An alanine lies exposed near the end of a helix on the target, a bacterial CRM domain-containing protein. It belongs to a small nonpolar patch in an otherwise acidic site, which also takes in a neighboring helix and the C-terminal tail.

The target sequence: MTGKERAVFRKQANTLTPIFQIGKGDISDNMVEAVDAALEKRELIKLSVLETAGLSARDAAEMLSAATGSEVIQCIGRKFVLYRKREED

The starting design, a 71-residue minibinder: NLENPTAGMPPEERRHFARLMANMMVLYQKGFSREQKRRILRRQAERKAEKGRITEETVRILMELFDKFMQ

Modelled complex:
């Protein structure tokens, strides 16, 4: 992804509301599955990491991006944004 | 035979398989358990198979490679 493309996605990300909350414990299989499905529907999603979580927002972002094959667009405070282009059929 | 599993694979399928192999290597470095890594990779492969990008045989081959590679 180019820097110009990333900047466009970051601007779009500013208006997103988090649709997932990461709390205590590890990132579960159910969370990975839910995030995967949301990426296929929306391509660009925002998640938040609760203050009580055992993971930093950065670590959570890197783990979920690897688990879903997505890119981290933005990680600010306790929120992060993932992008994955849909496979069209 | 002991031929590599991509022999005879159409170019489009080979490209998707290569992407899954790259994803496996990235996933290897993360803090998931081995069991979680296996389930995650299988789901990624199955999504491609559901879209007709790879065959179920290719999913099986990938998971055998995971099992050998990711002790």
């Amino acid at each position: 992804m180019t820097g110009k493309e990333r900047a466009v996605f970051r601007k779009q990300a500013n208006t997103l509301t988090p649709i997932f909350q990461i709390g205590k414990g590890d990132i579960s299989d159910n969370m990975v599955e839910a995030v995967d499905a949301a990426l296929e529907k929306r391509e660009l999603i925002k998640l938040s990491v609760l203050e009580t979580a055992g993971l930093s927002a950065r670590d959570a972002a890197e783990m979920l991006s690897a688990a879903t094959g997505s890119e981290v667009i933005q990680c600010i405070g306790r929120k992060f944004v993932l992008y994955r282009k849909r496979e069209e059929d | 035979n002991l031929e590599n599993p991509t022999a005879g694979m159409p170019p489009e399928e080979r490209r998707h398989f290569a992407r899954l192999m790259a994803n496996m290597m990235v996933l290897y470095q993360k803090g998931f358990s081995r069991e979680q890594k296996r389930r995650i990779l299988r789901r990624q492969a199955e999504r491609k198979a559901e879209k007709g990008r790879i065959t179920e045989e290719t999913v099986r081959i990938l998971m055998e490679l995971f099992d050998k590679f990711m002790q």

All structures and binding effects here were computed rather than measured, and they may be mistaken.

That alanine is the target's A66. The starting binder covered it and nearby M63 and A67 with residues from helix 1, helix 2 and the loop between them, while basic side chains on helix 2 and just beyond it met the target's acids. Each design below made a single change to the current lead, initially the starting sequence.

The first design carried Q44D, in binder helix 2, where the glutamine hydrogen-bonded to the backbone of the target's A66 and A67. As a variant of the current lead, it was a weaker predicted binder. It could not be placed reliably on the target. Aspartate is shorter and has no side-chain hydrogen to donate, so it probably could not satisfy the carbonyls at that helix end.

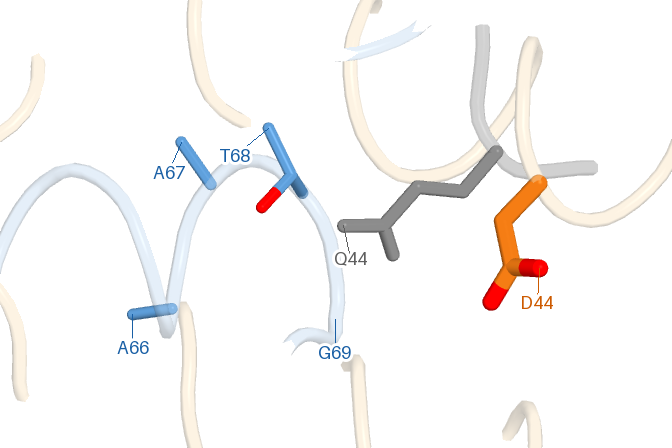
Q44D beside target A66, A67, T68 and G69, with the old side chain gray, the new one orange and target residues blue. These views use one predicted model apiece and draw its polar contacts as dashes; the text follows the consensus of the predictions, so the two can differ.

Q36S shortened another helix 2 glutamine, one that hydrogen-bonded to the backbone of target I27. With this change, the binder was expected to hold the target less strongly. Its position became uncertain, and a plausible reason is that serine, though polar, lacked the reach for that bond.

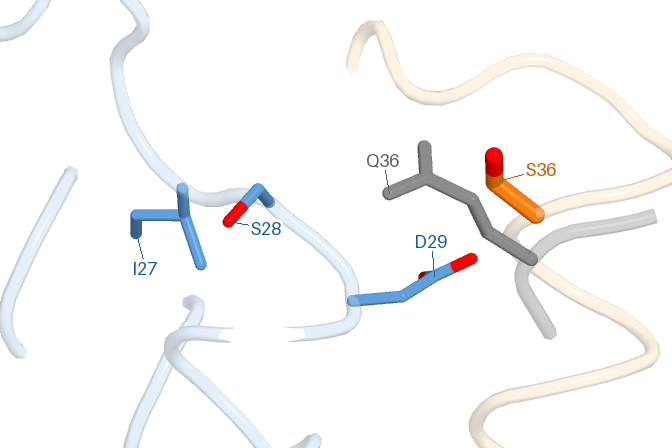
Q36S with target residues I27, S28 and D29.

In helix 1, L27I swapped a leucine resting against target A66 for its isomer. The result was a predicted hit comparable to the current lead, and leucine stayed. Isoleucine only grazed A66, which suggests that this contact could loosen at little cost.

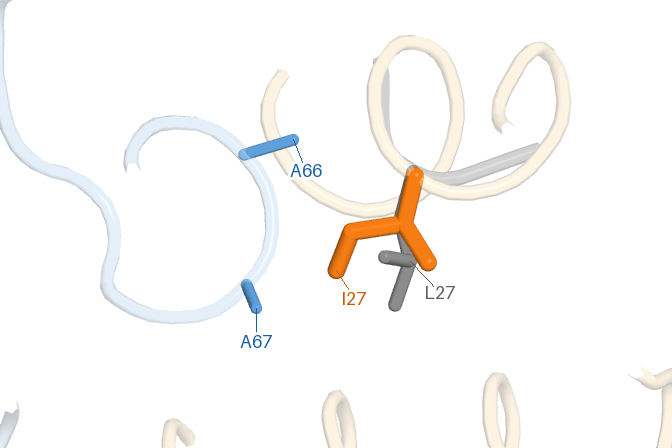
L27I next to the target's A66 and A67.

R53E reversed a charge in the loop after helix 2, where arginine formed a salt bridge with target E87 and a hydrogen bond to the backbone of E88. This variant was computed to be a weaker binder than the current lead. No dependable binding mode emerged, possibly because the acidic tail repelled the glutamate.

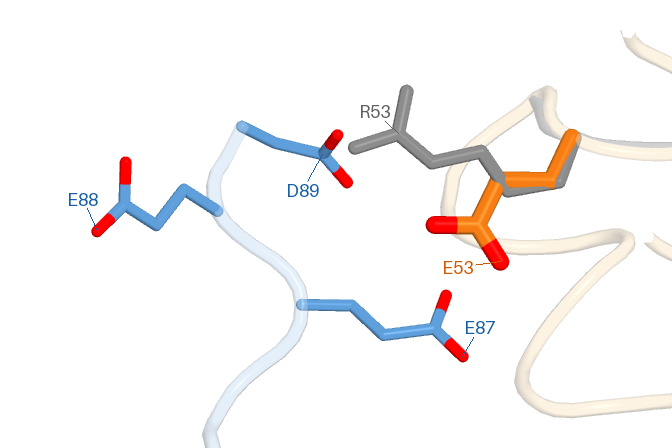
R53E laid onto the earlier design's pose, near target E87, E88 and D89.

R47K kept the charge of a helix 2 arginine that paired with target D36 and lay close to the like-charged target R84. So changed, the binder was predicted to bind less strongly. The complex was too uncertain to read contacts from. Charge alone seemed insufficient, perhaps because arginine reaches farther and can grip a carboxylate with paired hydrogen bonds.

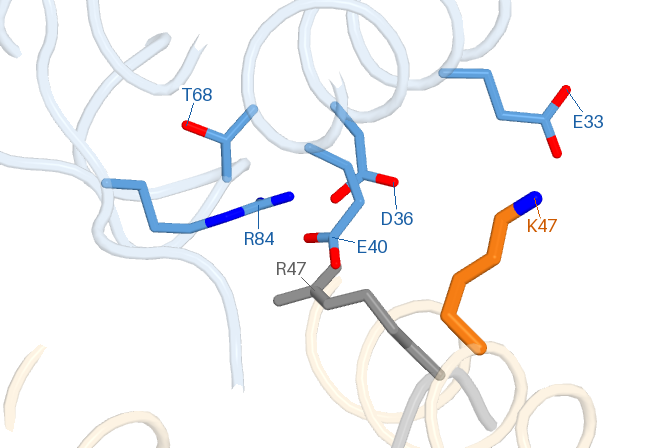
R47K among target E33, D36, E40 and R84.

H16Y replaced a helix 1 histidine that just brushed target E87. The tyrosine version came out as a comparable hit in the prediction and was not carried forward. Y16 made no lasting contact, although binder Q36 now leaned on target D29. The position was probably too peripheral for the swap to matter.

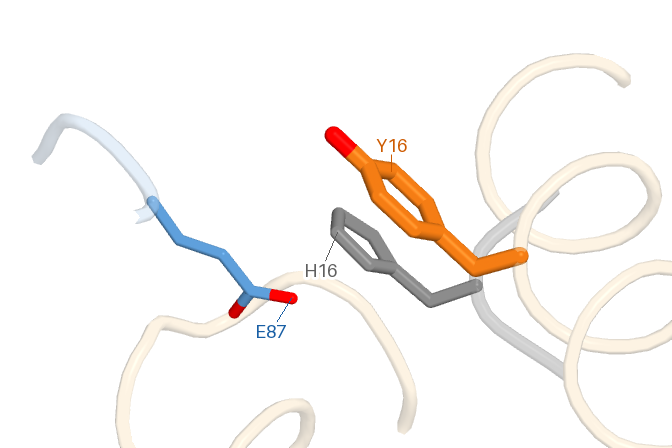
H16Y and the target's E87.

R53P put proline in place of the loop arginine that engaged target E87 and E88. Relative to the current lead, it was a weaker binder in the model. It found no convincing placement. Proline offers neither charge nor a hydrogen bond donor, and it may also have constrained the loop.

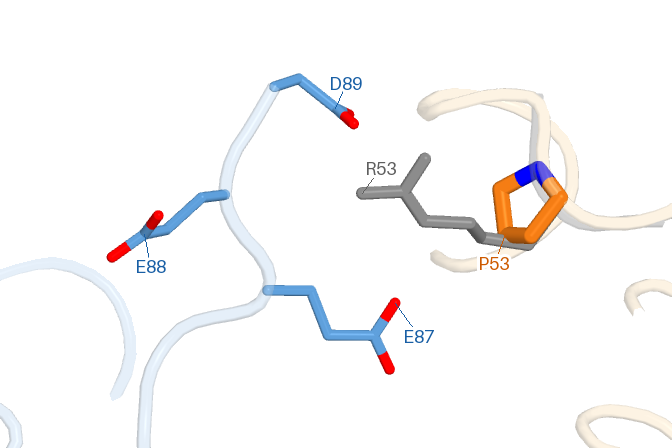
R53P superimposed on the earlier design's pose, with target E87, E88 and D89.

R39E changed the helix 2 arginine that formed a salt bridge with target D29. With glutamate there, the binder was expected to bind less tightly. Its docking was unresolved, but turning an attractive pair into neighboring negative charges is a likely explanation.

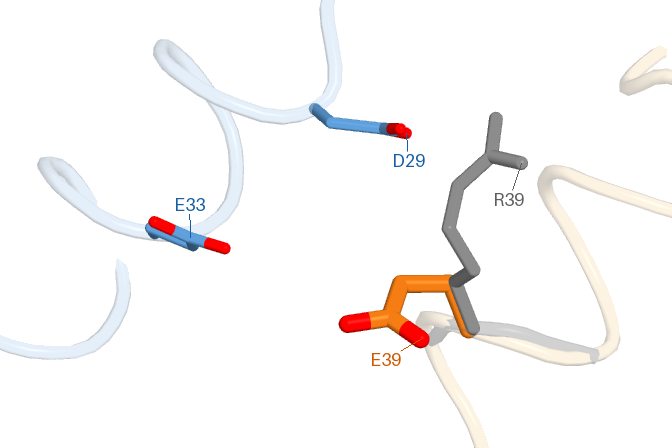
R39E laid onto the earlier design's pose, beside target D29 and E33.

R19K exchanged one basic residue for another in helix 1, where the arginine had no consistent contact with the target. This design was a stronger predicted hit and became the current lead. The lysine had no consistent partner either, so the contacts did not explain the gain.

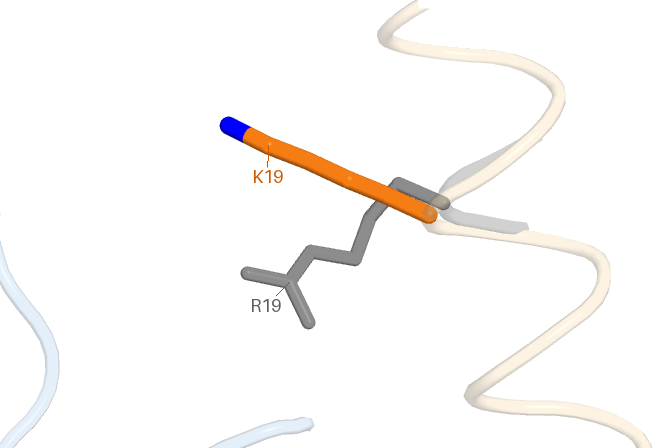
R19K, with no target residue close enough to be drawn.

On that background, R47I placed a branched hydrocarbon where arginine had paired with target D36, near target R84. As a variant of the current lead, it was a far weaker predicted binder. No trustworthy complex formed. Isoleucine cannot make a salt bridge and presumably left the acid without a partner.

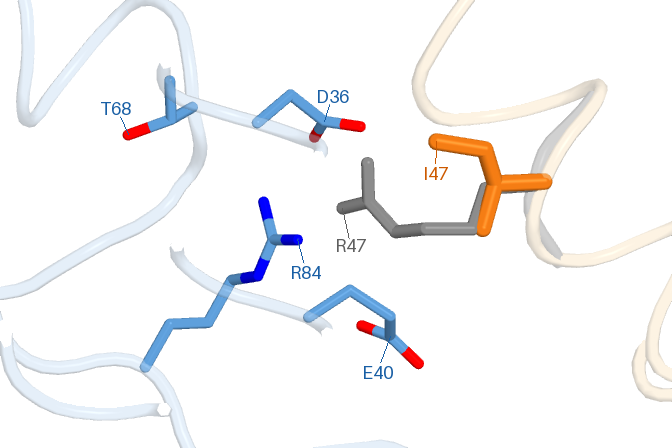
R47I overlaid on the earlier design's pose, with target D36, E40, T68 and R84.

V26R lengthened a helix 1 side chain that sat against target A66. With this change the binder was predicted to bind more strongly, and R19K/V26R became the current lead. R26 still lay on A66. Elsewhere, binder K30 reached target M63, binder R43 and R47 gained salt bridges to target E33, and R47 no longer sat close to target R84. The benefit may have come from a small resettling of the whole interface.

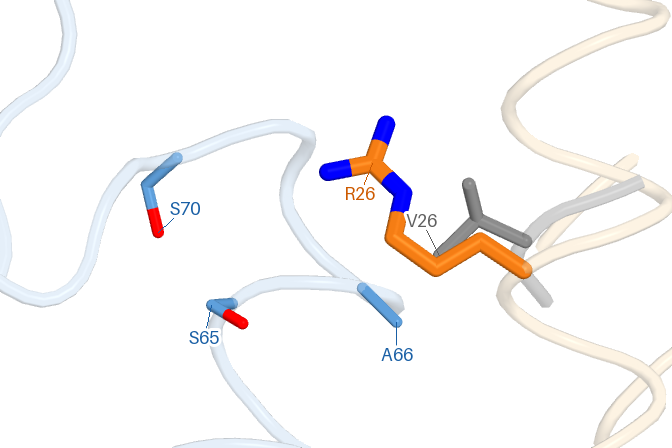
V26R beside target S65, A66 and S70.

R39Y put an aromatic ring in place of the arginine paired with target D29. The design was a far weaker computed hit than the current lead. It had no well-defined position on the target. Losing the charge probably hurt, and the bulky ring may have fitted poorly as well.

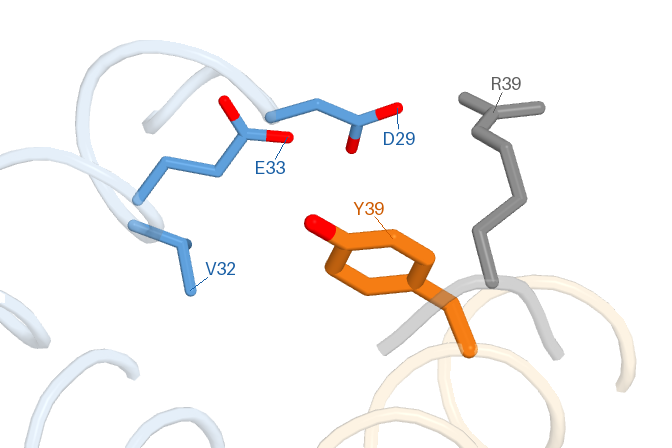
R39Y with the target's D29, V32 and E33.

R43P changed a helix 2 arginine that lay against target E33 and formed a salt bridge with it. With proline there, the binder was expected to bind much less strongly. No reliable arrangement was found. Proline removes the charge and tends to disrupt helices, and this design could not separate those effects.

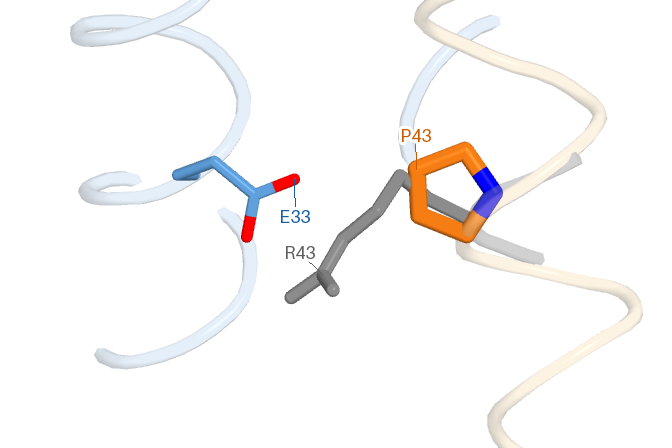
R43P placed on the earlier design's pose, next to target E33.

R47I was then tried in the lead carrying R26, where binder R47 bridged both E33 and D36 of the target. This variant was again a far weaker predicted binder. Its placement was also uncertain, consistent with a nonpolar side chain being a poor match for these acids.

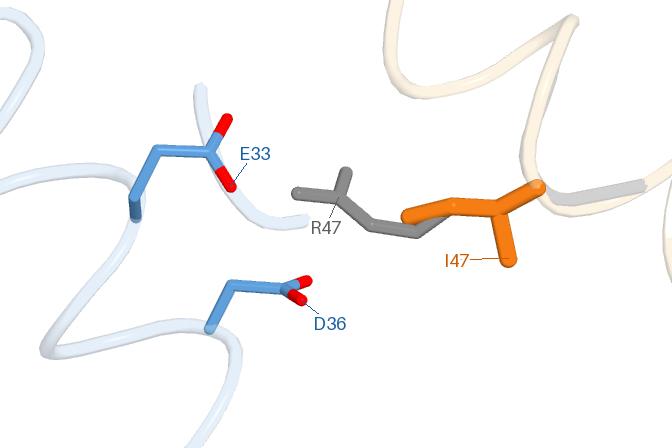
R47I laid onto the earlier design's pose, near target E33 and D36.

R39H offered histidine in place of the arginine's salt bridge to target D29. The outcome was a weaker modelled hit than the current lead. H39 touched D29 without forming a salt bridge, and binder L27 lost its contact with target A66. Histidine is mostly neutral, so this position appeared to need a positive charge as well as contact.

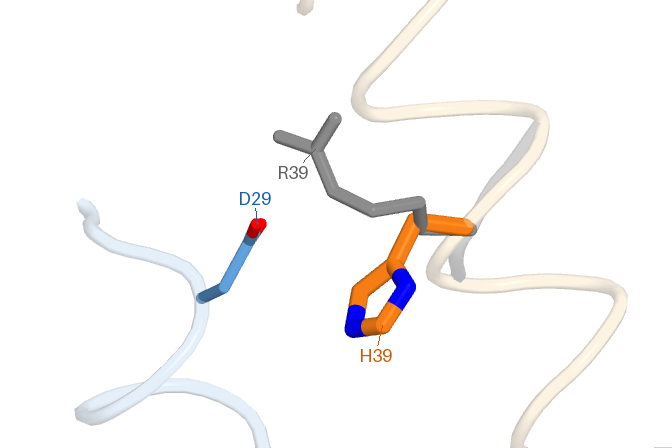
R39H and target D29.

R53A trimmed the loop arginine, which by now hydrogen-bonded to the backbone of target E88 and paired with D89. Against the current lead, it was a weaker predicted binder. Alanine kept no regular contact, while binder R47 lost its bridge to target E33 and again lay near target R84. A hold on the tail may have helped to position helix 2.

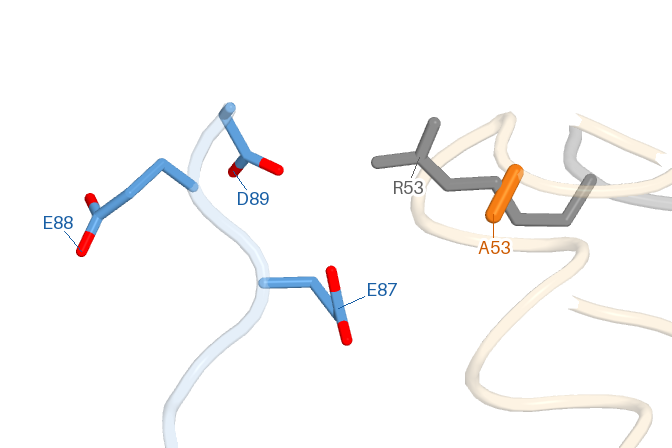
R53A near the target's E87, E88 and D89.

K30V changed the loop after helix 1, where lysine lay across target E62, M63 and A66. With valine there, the binder was predicted to bind much more strongly, and this design became the current lead. V30 touched the same residues, and binder R26 added contact with target S65. A compact hydrophobic group probably suited the methionine and alanine better than a flexible, charged chain did.

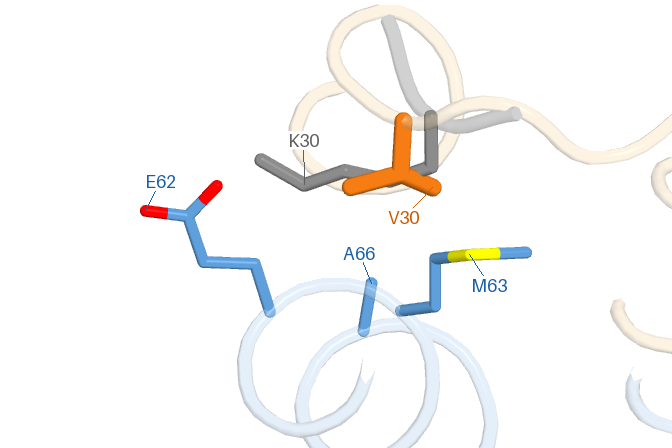
K30V against target E62, M63 and A66.

R53K altered the loop arginine, which in this lead only skimmed target E87, E88 and D89. The lysine version was a comparable predicted hit, and arginine was retained. K53 lightly touched E88 and D89. A positive charge near the tail may have been enough, though glutamate, proline and alanine had been tried in earlier leads with firmer contacts here.

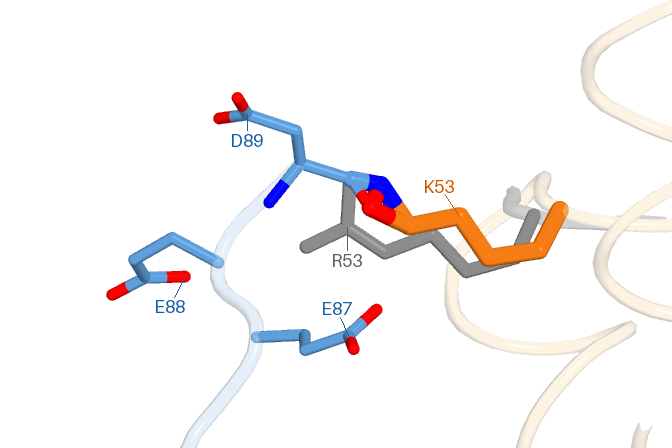
R53K with target E87, E88 and D89.

The best design overall was R19K/V26R/K30V, which had a confidently modelled interface and was predicted to bind far better than the start.

Its sequence: NLENPTAGMPPEERRHFAKLMANMMRLYQVGFSREQKRRILRRQAERKAEKGRITEETVRILMELFDKFMQ

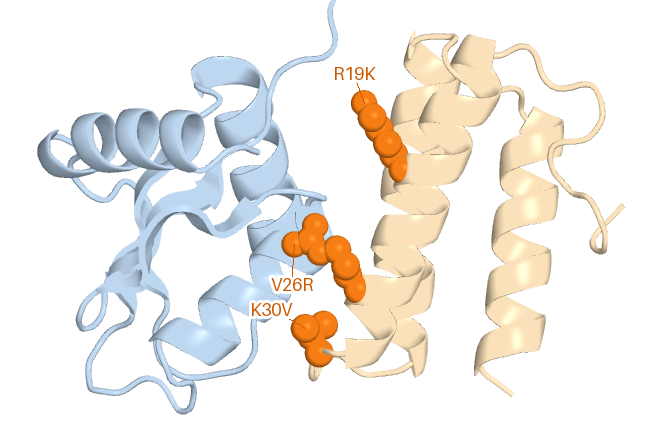
The final complex, with the target pale blue, the binder pale orange and the side chains changed by R19K/V26R/K30V as orange spheres.

For this target, the predictions favor a nonpolar cover over M63, A66 and A67, supplied by the binder's L27, V30, F32 and I40, with valine much preferred to lysine at position 30. Around it they favor long hydrogen bond donors that can reach the target's backbone: binder Q36 to I27, Q44 to A66 and A67, and, in the final model, R26 to S65 and S70.

Opposite the acids, they favor positive charge. Binder R39 paired with target D29, R43 with E33, and R47 with E33 and D36, and at position 47 even lysine fell short. In the final model, binder K19 and K48 also met target E87 and binder K51 met target E40, while position 53 accepted arginine or lysine. The predictions argue against shortening the glutamines, putting proline at binder position 43, or replacing the arginines at 39, 47 and 53 with neutral or acidic side chains.